The target was a type II toxin-antitoxin system RelE/ParE family toxin from Myxococcota.

Target sequence: MKRARIRLTVDAARQARDAAAWWIENRPAAPSLFREELAALLNLLRTAPEVGAPHAHRRIKGVRRAPLPTSRYLVYYMYDPSAGEVLVLAVWSALRGRPPRLSLK

Starting nanobody (VHH), numbered sequentially along the chain: QLQLVESGGGLVQAGGSLRLSCTASGSATTMGWFRQGPGKEREFVASIFVRGGTTYYVDSVKGRFTISRDNAKNTLYLQMNSLKSEDTAVYYCAAVSYSNLVDFGHWGKGTRVTVSS

The predicted pose of the binder on its target:
């Protein structure tokens, strides 16, 4: 079974680090839950990169979105099957009132 | 080390239902079902994040299949309703262990599901 590479944009990597840090500080009863749930999704995307729902975006085609319902985050990503790569665009709290700004960088 | 044993496969008419079971001998962070149809590559069907219960499904089974787990029996289930001929496959239980979070590294031998018209 083929596996895709996972890469995060600069923004997505920062957002993931910030969310993990927030979770440790603000959810001391389950400090690793966000990190574990994110890791589980990213691991799934290596073998099933199309599991996320298509997400319409004005400038960027092919965006998909997958939820982390336990930690209440959303992961925005793209999958390039010819390159075998998943590019994570954003890691974003589902509780925010605005969607993330997406960038390919 | 982590052993996965599937059961519940069989022959069923289109529109029918089956429930697959997978008993695990140890702990996993994620458990899931994959399937391989005749002449096709193995594909993802559904998964569950054990700690929080988060589930994911491939689009073609959403609304028809339900993944669930019984903690006391360490058993994963796949309830398959409204079965179609394209669901015919060998179904594999798979798991991600705590010792290797990178991939589904543990697989059962599979259980065959045949959907007749």
């Amino acid at each position: 079974m083929k596996r895709a590479r996972i890469r995060l944009t600069v923004d997505a990597a920062r957002q993931a680090r910030d969310a993990a840090a927030w979770w440790i500080e603000n959810r001391p009863a389950a400090p690793s839950l966000f990190r574990e749930e994110l890791a589980a999704l990213l691991n799934l995307l290596r073998t099933a990169p199309e599991v996320g729902a298509p997400h319409a975006h004005r400038r960027i085609k092919g965006v998909r979105r997958a939820p982390l319902p336990t930690s209440r985050y959303l992961v925005y990503y793209m999958y390039d099957p010819s390159a075998g790569e998943v590019l994570v665009l954003a890691v974003w709290s589902a509780l925010r009132g605005r969607p993330p700004r997406l960038s390919l960088k | 080390q982590l052993q996965l044993v599937e059961s519940g496969g069989g022959l069923v008419q289109a529109g029918g239902s089956l429930r697959l079971s997978c008993t695990a001998s140890g702990s996993a962070t994620t458990m899931g079902w994959f399937r391989q149809g005749p002449g096709k590559e193995r594909e993802f069907v559904a998964s569950i994040f054990v700690r929080g219960g988060t589930t994911y499904y491939v689009d073609s089974v959403k609304g028809r299949f339900t993944i669930s787990r019984d903690n006391a029996k360490n058993t994963l289930y796949l309830q398959m309703n409204s079965l179609k001929s394209e669901d015919t496959a060998v179904y594999y239980c798979a798991a991600v262990s705590y010792s290797n979070l990178v991939d589904f590294g543990h697989w059962g031998k599979g259980t065959r599901v045949t959907v007749s018209s």

All structures and changes in binding were predicted by computation, and none was checked by measurement.

Step 1 made the edit V102->Y in the starting binder, where the valine lay against target R46. The predicted verdict was a greatly improved binder. The tyrosine made only light contact with target R3, A39, N43 and R46. Its larger ring may have covered more of this mostly helical surface, although such faint contacts did not explain the size of the gain. This variant became the template, the best design so far and the basis for further edits.

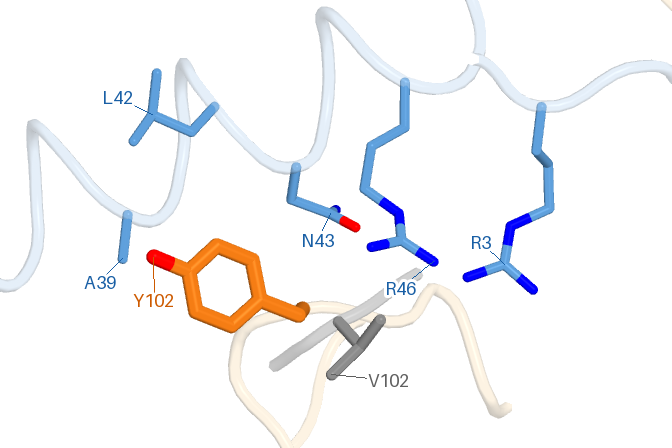
V102->Y beside target R3, A39, N43 and R46, with the old side chain in gray, the new one in orange and target residues in blue. In every panel, a dashed line is a polar contact in that particular model; the text follows the consensus of the predictions, so the two can differ.

Step 2 was G52->N + T54->S. The backbone of binder G52 had formed a hydrogen bond to target T70, while T54 had hydrogen-bonded to target E37 and T70 and rested on P69. With these edits, the binder was predicted to grip the target far worse. It could not be placed reliably on the target, so no new contacts could be assigned. The loop may have needed the backbone freedom of glycine or the methyl group of threonine, but the effects were not separated. Neither edit was kept.

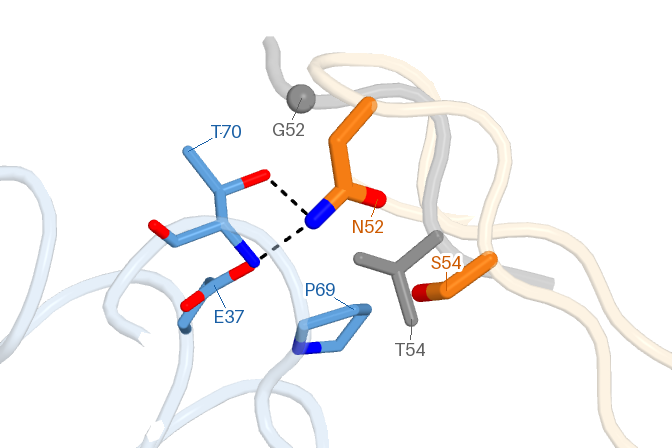
G52->N + T54->S with target E37, P69 and T70.

Step 3, F104->W, replaced a binder phenylalanine that only grazed target N43 in the template. The prediction was that binding would be improved if this edit were made. The tryptophan lay against target T47 and hydrogen-bonded to it, suggesting that the indole suited this site by offering both a broad face and an NH donor. Elsewhere, binder F49 moved from target L33, E36 and E37 to the nonpolar L41 and P69, and binder Y56 gained contact with target V51. W104 joined Y102 in the template.

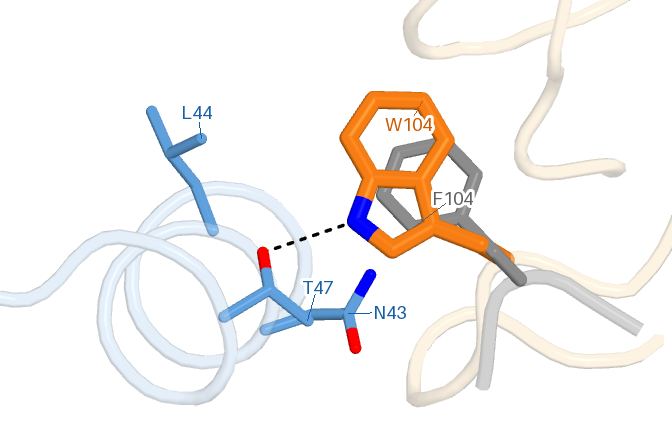
F104->W with target N43, L44 and T47.

Step 4 was T29->H + Y98->K. Binder T29 had brushed target A40, and Y98 had leaned on target E36. The computed verdict was an improved binder. H29 lightly touched target E36, E37 and A40, while K98 kept the contact with E36 and added a salt bridge to it. Binder F34 also reached target T47. Pairing a positive charge with the helical glutamate was a plausible source of the gain, but neither edit was tested alone. Both entered the template.

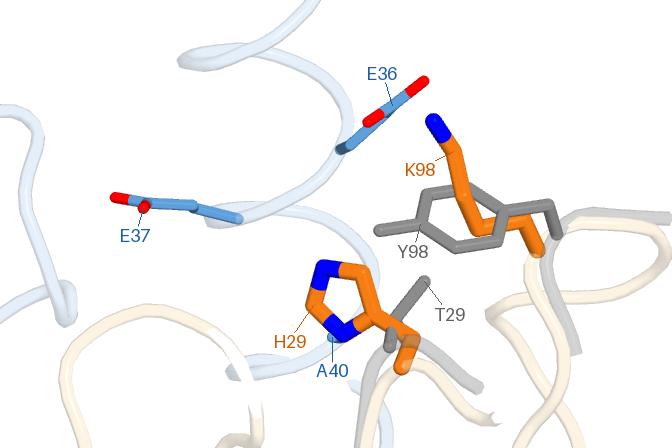
T29->H + Y98->K with target E36, E37 and A40.

Step 5 was T30->N + L101->Y. Binder T30 had made marginal contact with target A40, and L101 had sat against target E36 and A39. With this pair, the binder was expected to hold the target less well. N30 had no persistent contact, whereas Y101 retained the leucine's partners and hydrogen-bonded to target E36. Binder F49 gained target L44, but binder T54 left target P69 and the salt bridge from K98 was lost. The tyrosine may have competed with that lysine for the glutamate, although a cost from N30 could not be excluded. The template was unchanged.

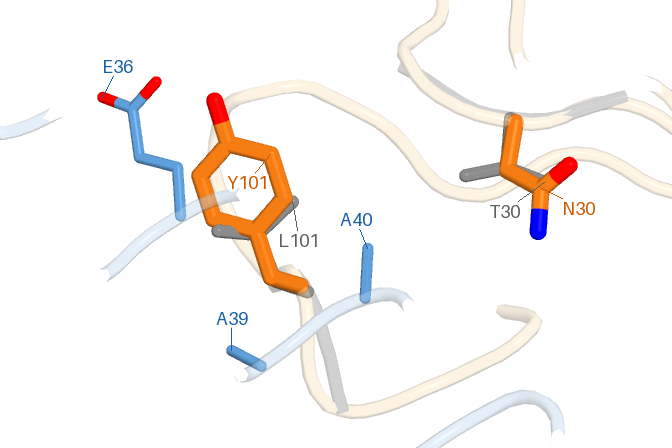
T30->N + L101->Y with target E36, A39 and A40.

Step 6, F49->M, altered a binder residue that rested on target A40, L41 and P69. Binding was predicted to be compromised if this edit were made. The methionine lay against target E36 and E37 instead. Binder R51 gained a hydrogen bond to target S32 and a salt bridge to E36, and binder H29 settled on target A40. However, binder F34 lost target T47, and Y56 lost target V51 and A66. A rigid ring probably filled the nonpolar patch better than a flexible chain did, and the template retained F49.

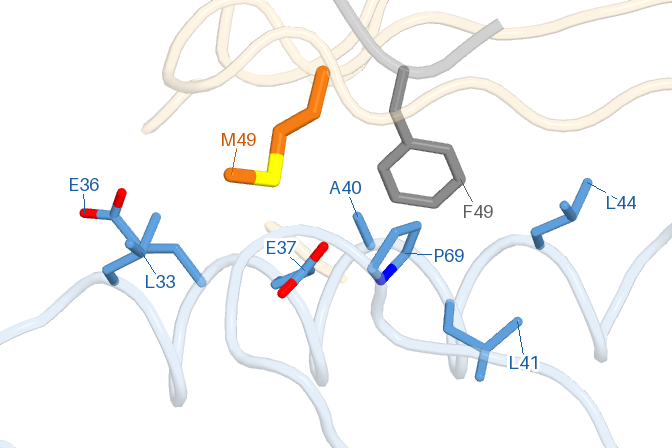
F49->M with target E36, E37, A40, L41 and P69.

Step 7 was Y102->D + W104->F. In the template, binder Y102 by now lay on target A39 and had a backbone hydrogen bond to R46, while W104 was packed against and hydrogen-bonded to target T47. The modelled verdict was a severely impaired binder. D102 formed a backbone hydrogen bond to target R3, and F104 merely skimmed target N43 and L44. The K98 salt bridge disappeared, as did the contacts of binder Y56 with target A66 and binder L101 with target A39. Each edit removed a side chain favored in an earlier step, so both may have contributed. Neither was carried forward.

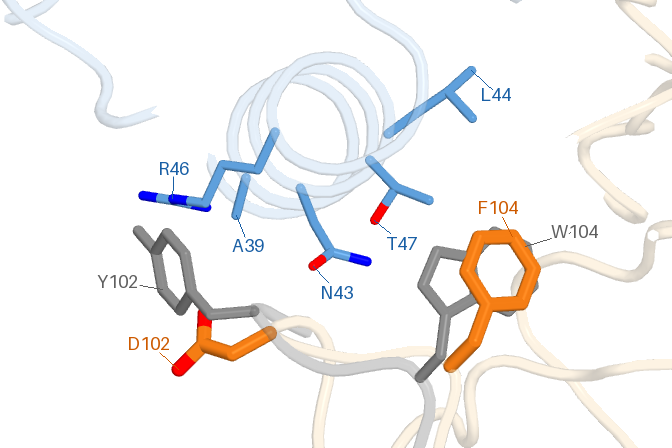
Y102->D + W104->F with target A39, N43, L44, R46 and T47.

Step 8, Y102->P, changed only the binder tyrosine that engaged target A39 and R46. With proline there, the binder was predicted to grip the target worse. P102 lay against target A39 and N43, with a backbone hydrogen bond to N43. Among wider shifts, binder E41 hydrogen-bonded to the backbone of target K2, binder F49 traded target L41 for E37, and binder D59 approached the like-charged target E50. Losing the aromatic ring or constraining the loop may have seated the binder less favorably. Y102 stayed in the template.

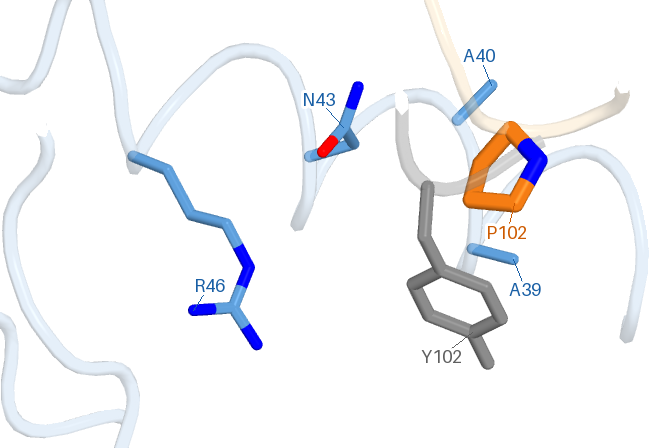
Y102->P with target A39, A40, N43 and R46.

Step 9, Y102->K + W104->Y, replaced the binder tyrosine at target A39 and R46 together with the tryptophan at target T47. Were these edits made, binding was expected to be badly compromised. K102 made a backbone hydrogen bond to target R3, and Y104 had only glancing contact with target N43, L44 and T47. The K98 salt bridge was again lost. Tyrosine did not reproduce the hydrogen bond of tryptophan, and lysine may have been ill suited to a site near target R3 and R46, but the share of each edit was unknown. The template stood.

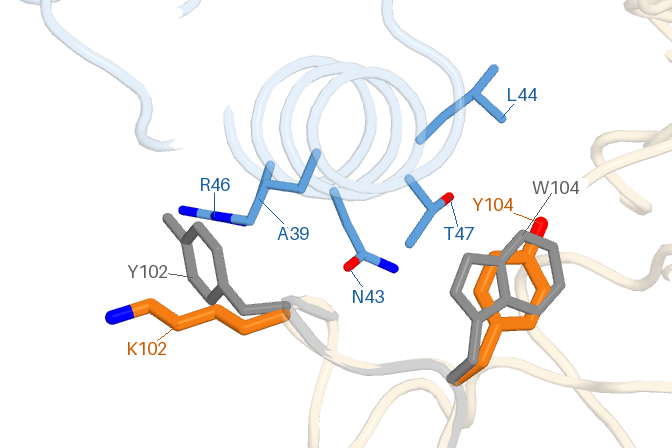
Y102->K + W104->Y with target A39, N43, L44, R46 and T47.

Step 10, T54->P, involved a binder threonine that at this stage simply rested on target P69. The predicted verdict was a roughly equivalent binder. The proline rested on target P67 instead. Binder F44 gained target T47, while R51 lost target L33 and Y56 lost target A66. Because the threonine's earlier hydrogen bonds were already absent from the template, the edit probably exchanged one modest nonpolar contact for another. It was not adopted.

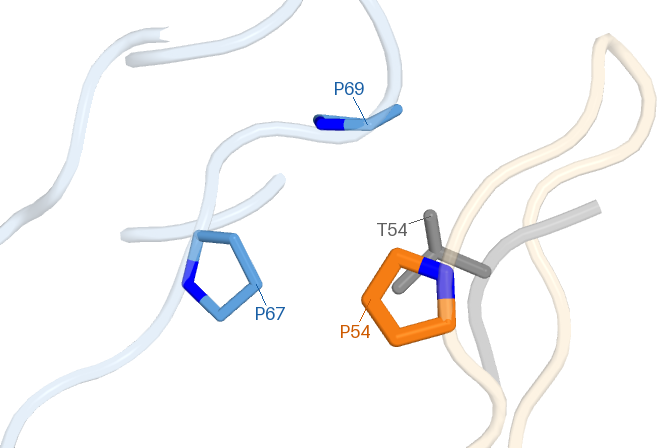
T54->P with target P67 and P69.

Step 11, L101->I, substituted an isomer for the binder leucine lying on target E36 and A39. With isoleucine, the binder's computed grip on the target was much weaker. I101 touched the same residues, yet the K98 salt bridge was lost, along with the contacts of binder F34 with target T47 and binder Y56 with target A66. Branching nearer the backbone may have disturbed the loop, as the residue's own contacts did not account for so large a change. The leucine was retained.

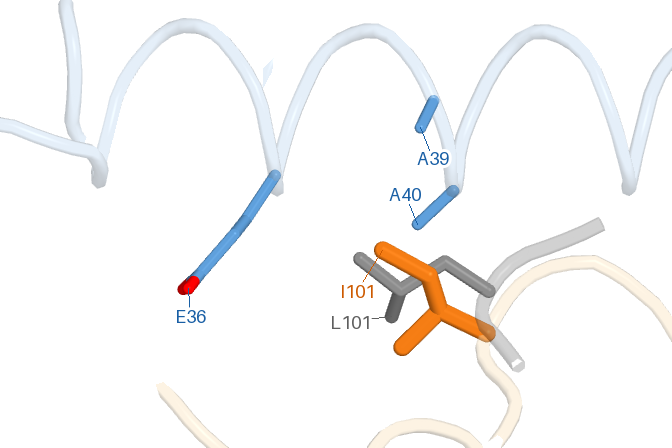
L101->I with target E36, A39 and A40.

Step 12, L101->S, put a small polar residue in place of the same leucine at target E36 and A39. If this edit were made, the modelling indicated, binding would be greatly compromised. The serine scarcely reached target N43. Binder Y102 shifted onto target E36 and A40, and its backbone hydrogen bond moved from target R46 to N43. This suggested that the leucine both covered the helix and held its neighbor in position. The edit was discarded.

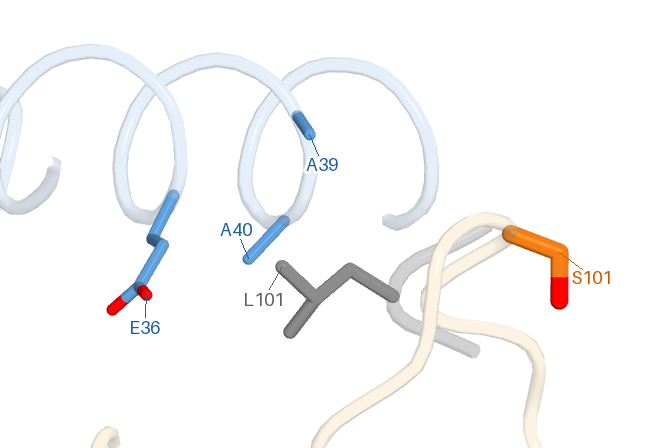
L101->S with target E36, A39 and A40.

Step 13 was L101->N + Y102->F. Binder L101 had contacted target E36 and A39, and Y102 had contacted target A39 and R46. The computed verdict was a strongly impaired binder. N101 found no lasting partner, while F102 spread over target E36, A39 and A40 and made a backbone hydrogen bond to N43. The resemblance to the serine variant pointed to loss of the leucine as a likely cause, although removal of the tyrosine hydroxyl was not tested alone. Neither edit entered the template.

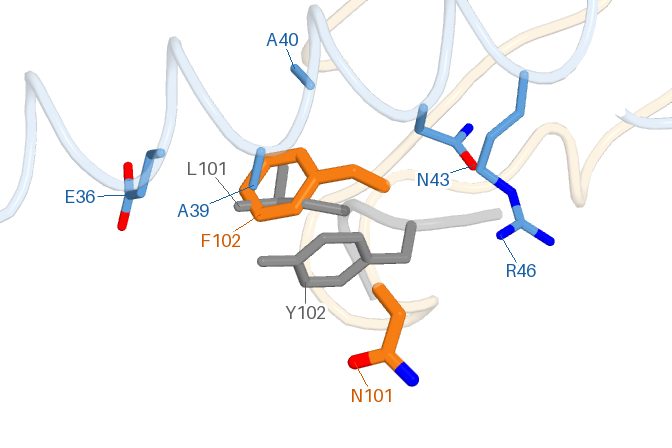
L101->N + Y102->F with target E36, A39, A40, N43 and R46.

Step 14, Y56->L, replaced a binder tyrosine that lay against target L41, L44, V51 and A66 and hydrogen-bonded to the backbone of P67. With leucine, the binder was predicted to hold the target less firmly. L56 kept only target L44 and V51, and binder F34 lost target T47. Leucine may have fitted this hydrophobic patch less well, though the contacts did not establish which loss mattered. The template kept Y56.

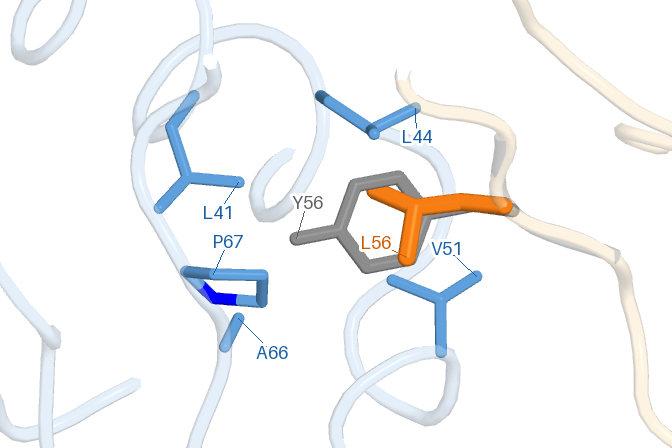
Y56->L with target L41, L44, V51, A66 and P67.

Step 15, Y56->V, exchanged the same tyrosine, with its nonpolar contacts and its bond to target P67, for a shorter branched residue. Binding was expected to be essentially untouched if this edit were made. Like leucine, valine reached only target L44 and V51, so the ring and its hydrogen bond appeared dispensable. Here binder F34 kept target T47 and binder T54 gained a hydrogen bond to the backbone of target P69, although F49 lost target L41. These adjustments may have provided compensation that the leucine variant lacked. The template was left as it was.

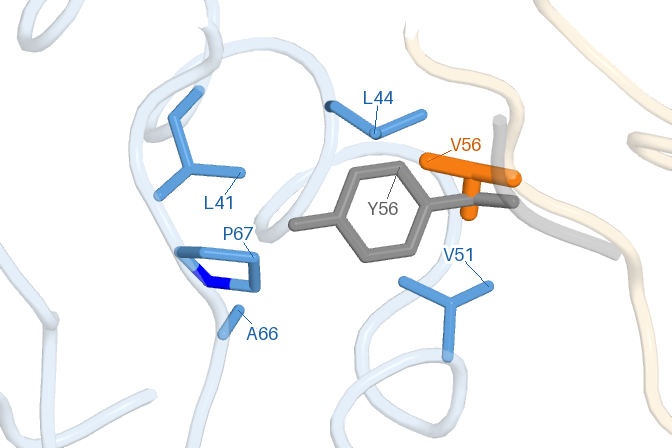
Y56->V with target L41, L44, V51, A66 and P67.

Step 16, H29->R, changed a binder histidine in faint contact with target E36, E37 and A40. The predicted verdict was an impaired binder. The arginine formed a salt bridge with target E36, while binder K98 lost its own. The two cations probably competed for the glutamate, so that the new pairing displaced a more useful one. The edit was not kept.

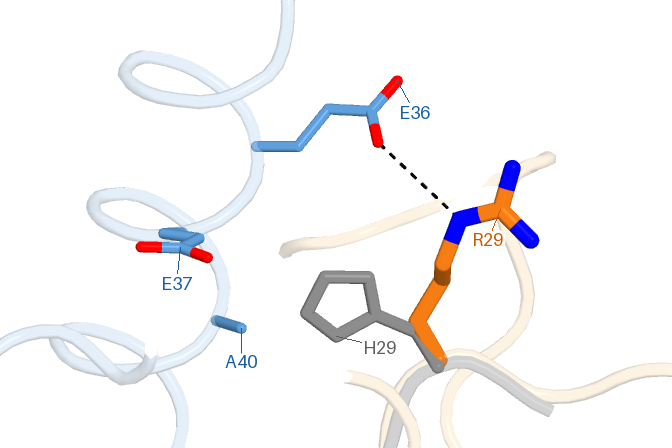
H29->R with target E36, E37 and A40.

The best design in the series carried T29->H + Y98->K + V102->Y + F104->W. Its interface was modelled with confidence, and it was predicted to bind far better than the starting nanobody.

Final sequence: QLQLVESGGGLVQAGGSLRLSCTASGSAHTMGWFRQGPGKEREFVASIFVRGGTTYYVDSVKGRFTISRDNAKNTLYLQMNSLKSEDTAVYYCAAVSKSNLYDWGHWGKGTRVTVSS

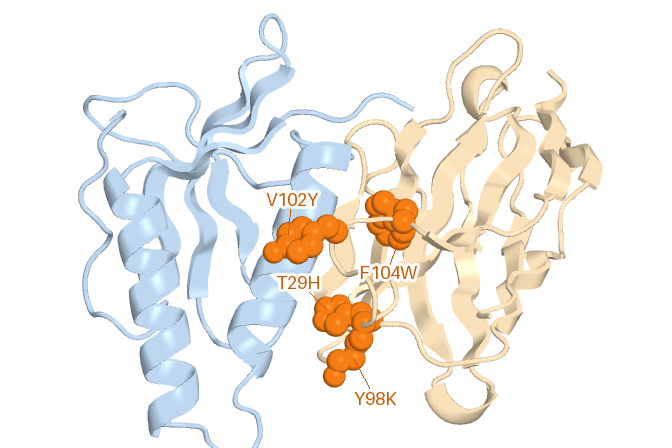
The whole final complex, with the target in pale blue, the binder in pale orange and the side chains that differ from the start as orange spheres.

Overall, the predictions favored a binder that lined the target's helical face from E36 to T47 with closely fitted side chains. These were a lysine at 98 paired with target E36, a leucine at 101 on target E36 and A39, a tyrosine at 102 beside target A39 and R46, and a tryptophan at 104 hydrogen-bonded to target T47. They also favored an aromatic ring at binder position 49 against target A40, L41 and P69. Binder position 56 accepted tyrosine or valine on target L44 and V51 more readily than leucine, and position 54 tolerated proline. The modelled interface also included binder F34 and W107 on target M1, F44 on target L44, A48 and V51, R51 on target L33, and a salt bridge from D103 to target R3, but these positions were not varied.

The predictions disfavored replacing binder L101, even with its isomer, and disfavored methionine at 49, proline at 102 and a competing arginine at 29. They also weighed heavily against G52->N + T54->S, and against a charged residue at 102 combined with a smaller ring at 104. An added hydrogen bond or salt bridge was not enough in itself, and every variant that lost the bridge between binder K98 and target E36 was predicted to bind less well than its template.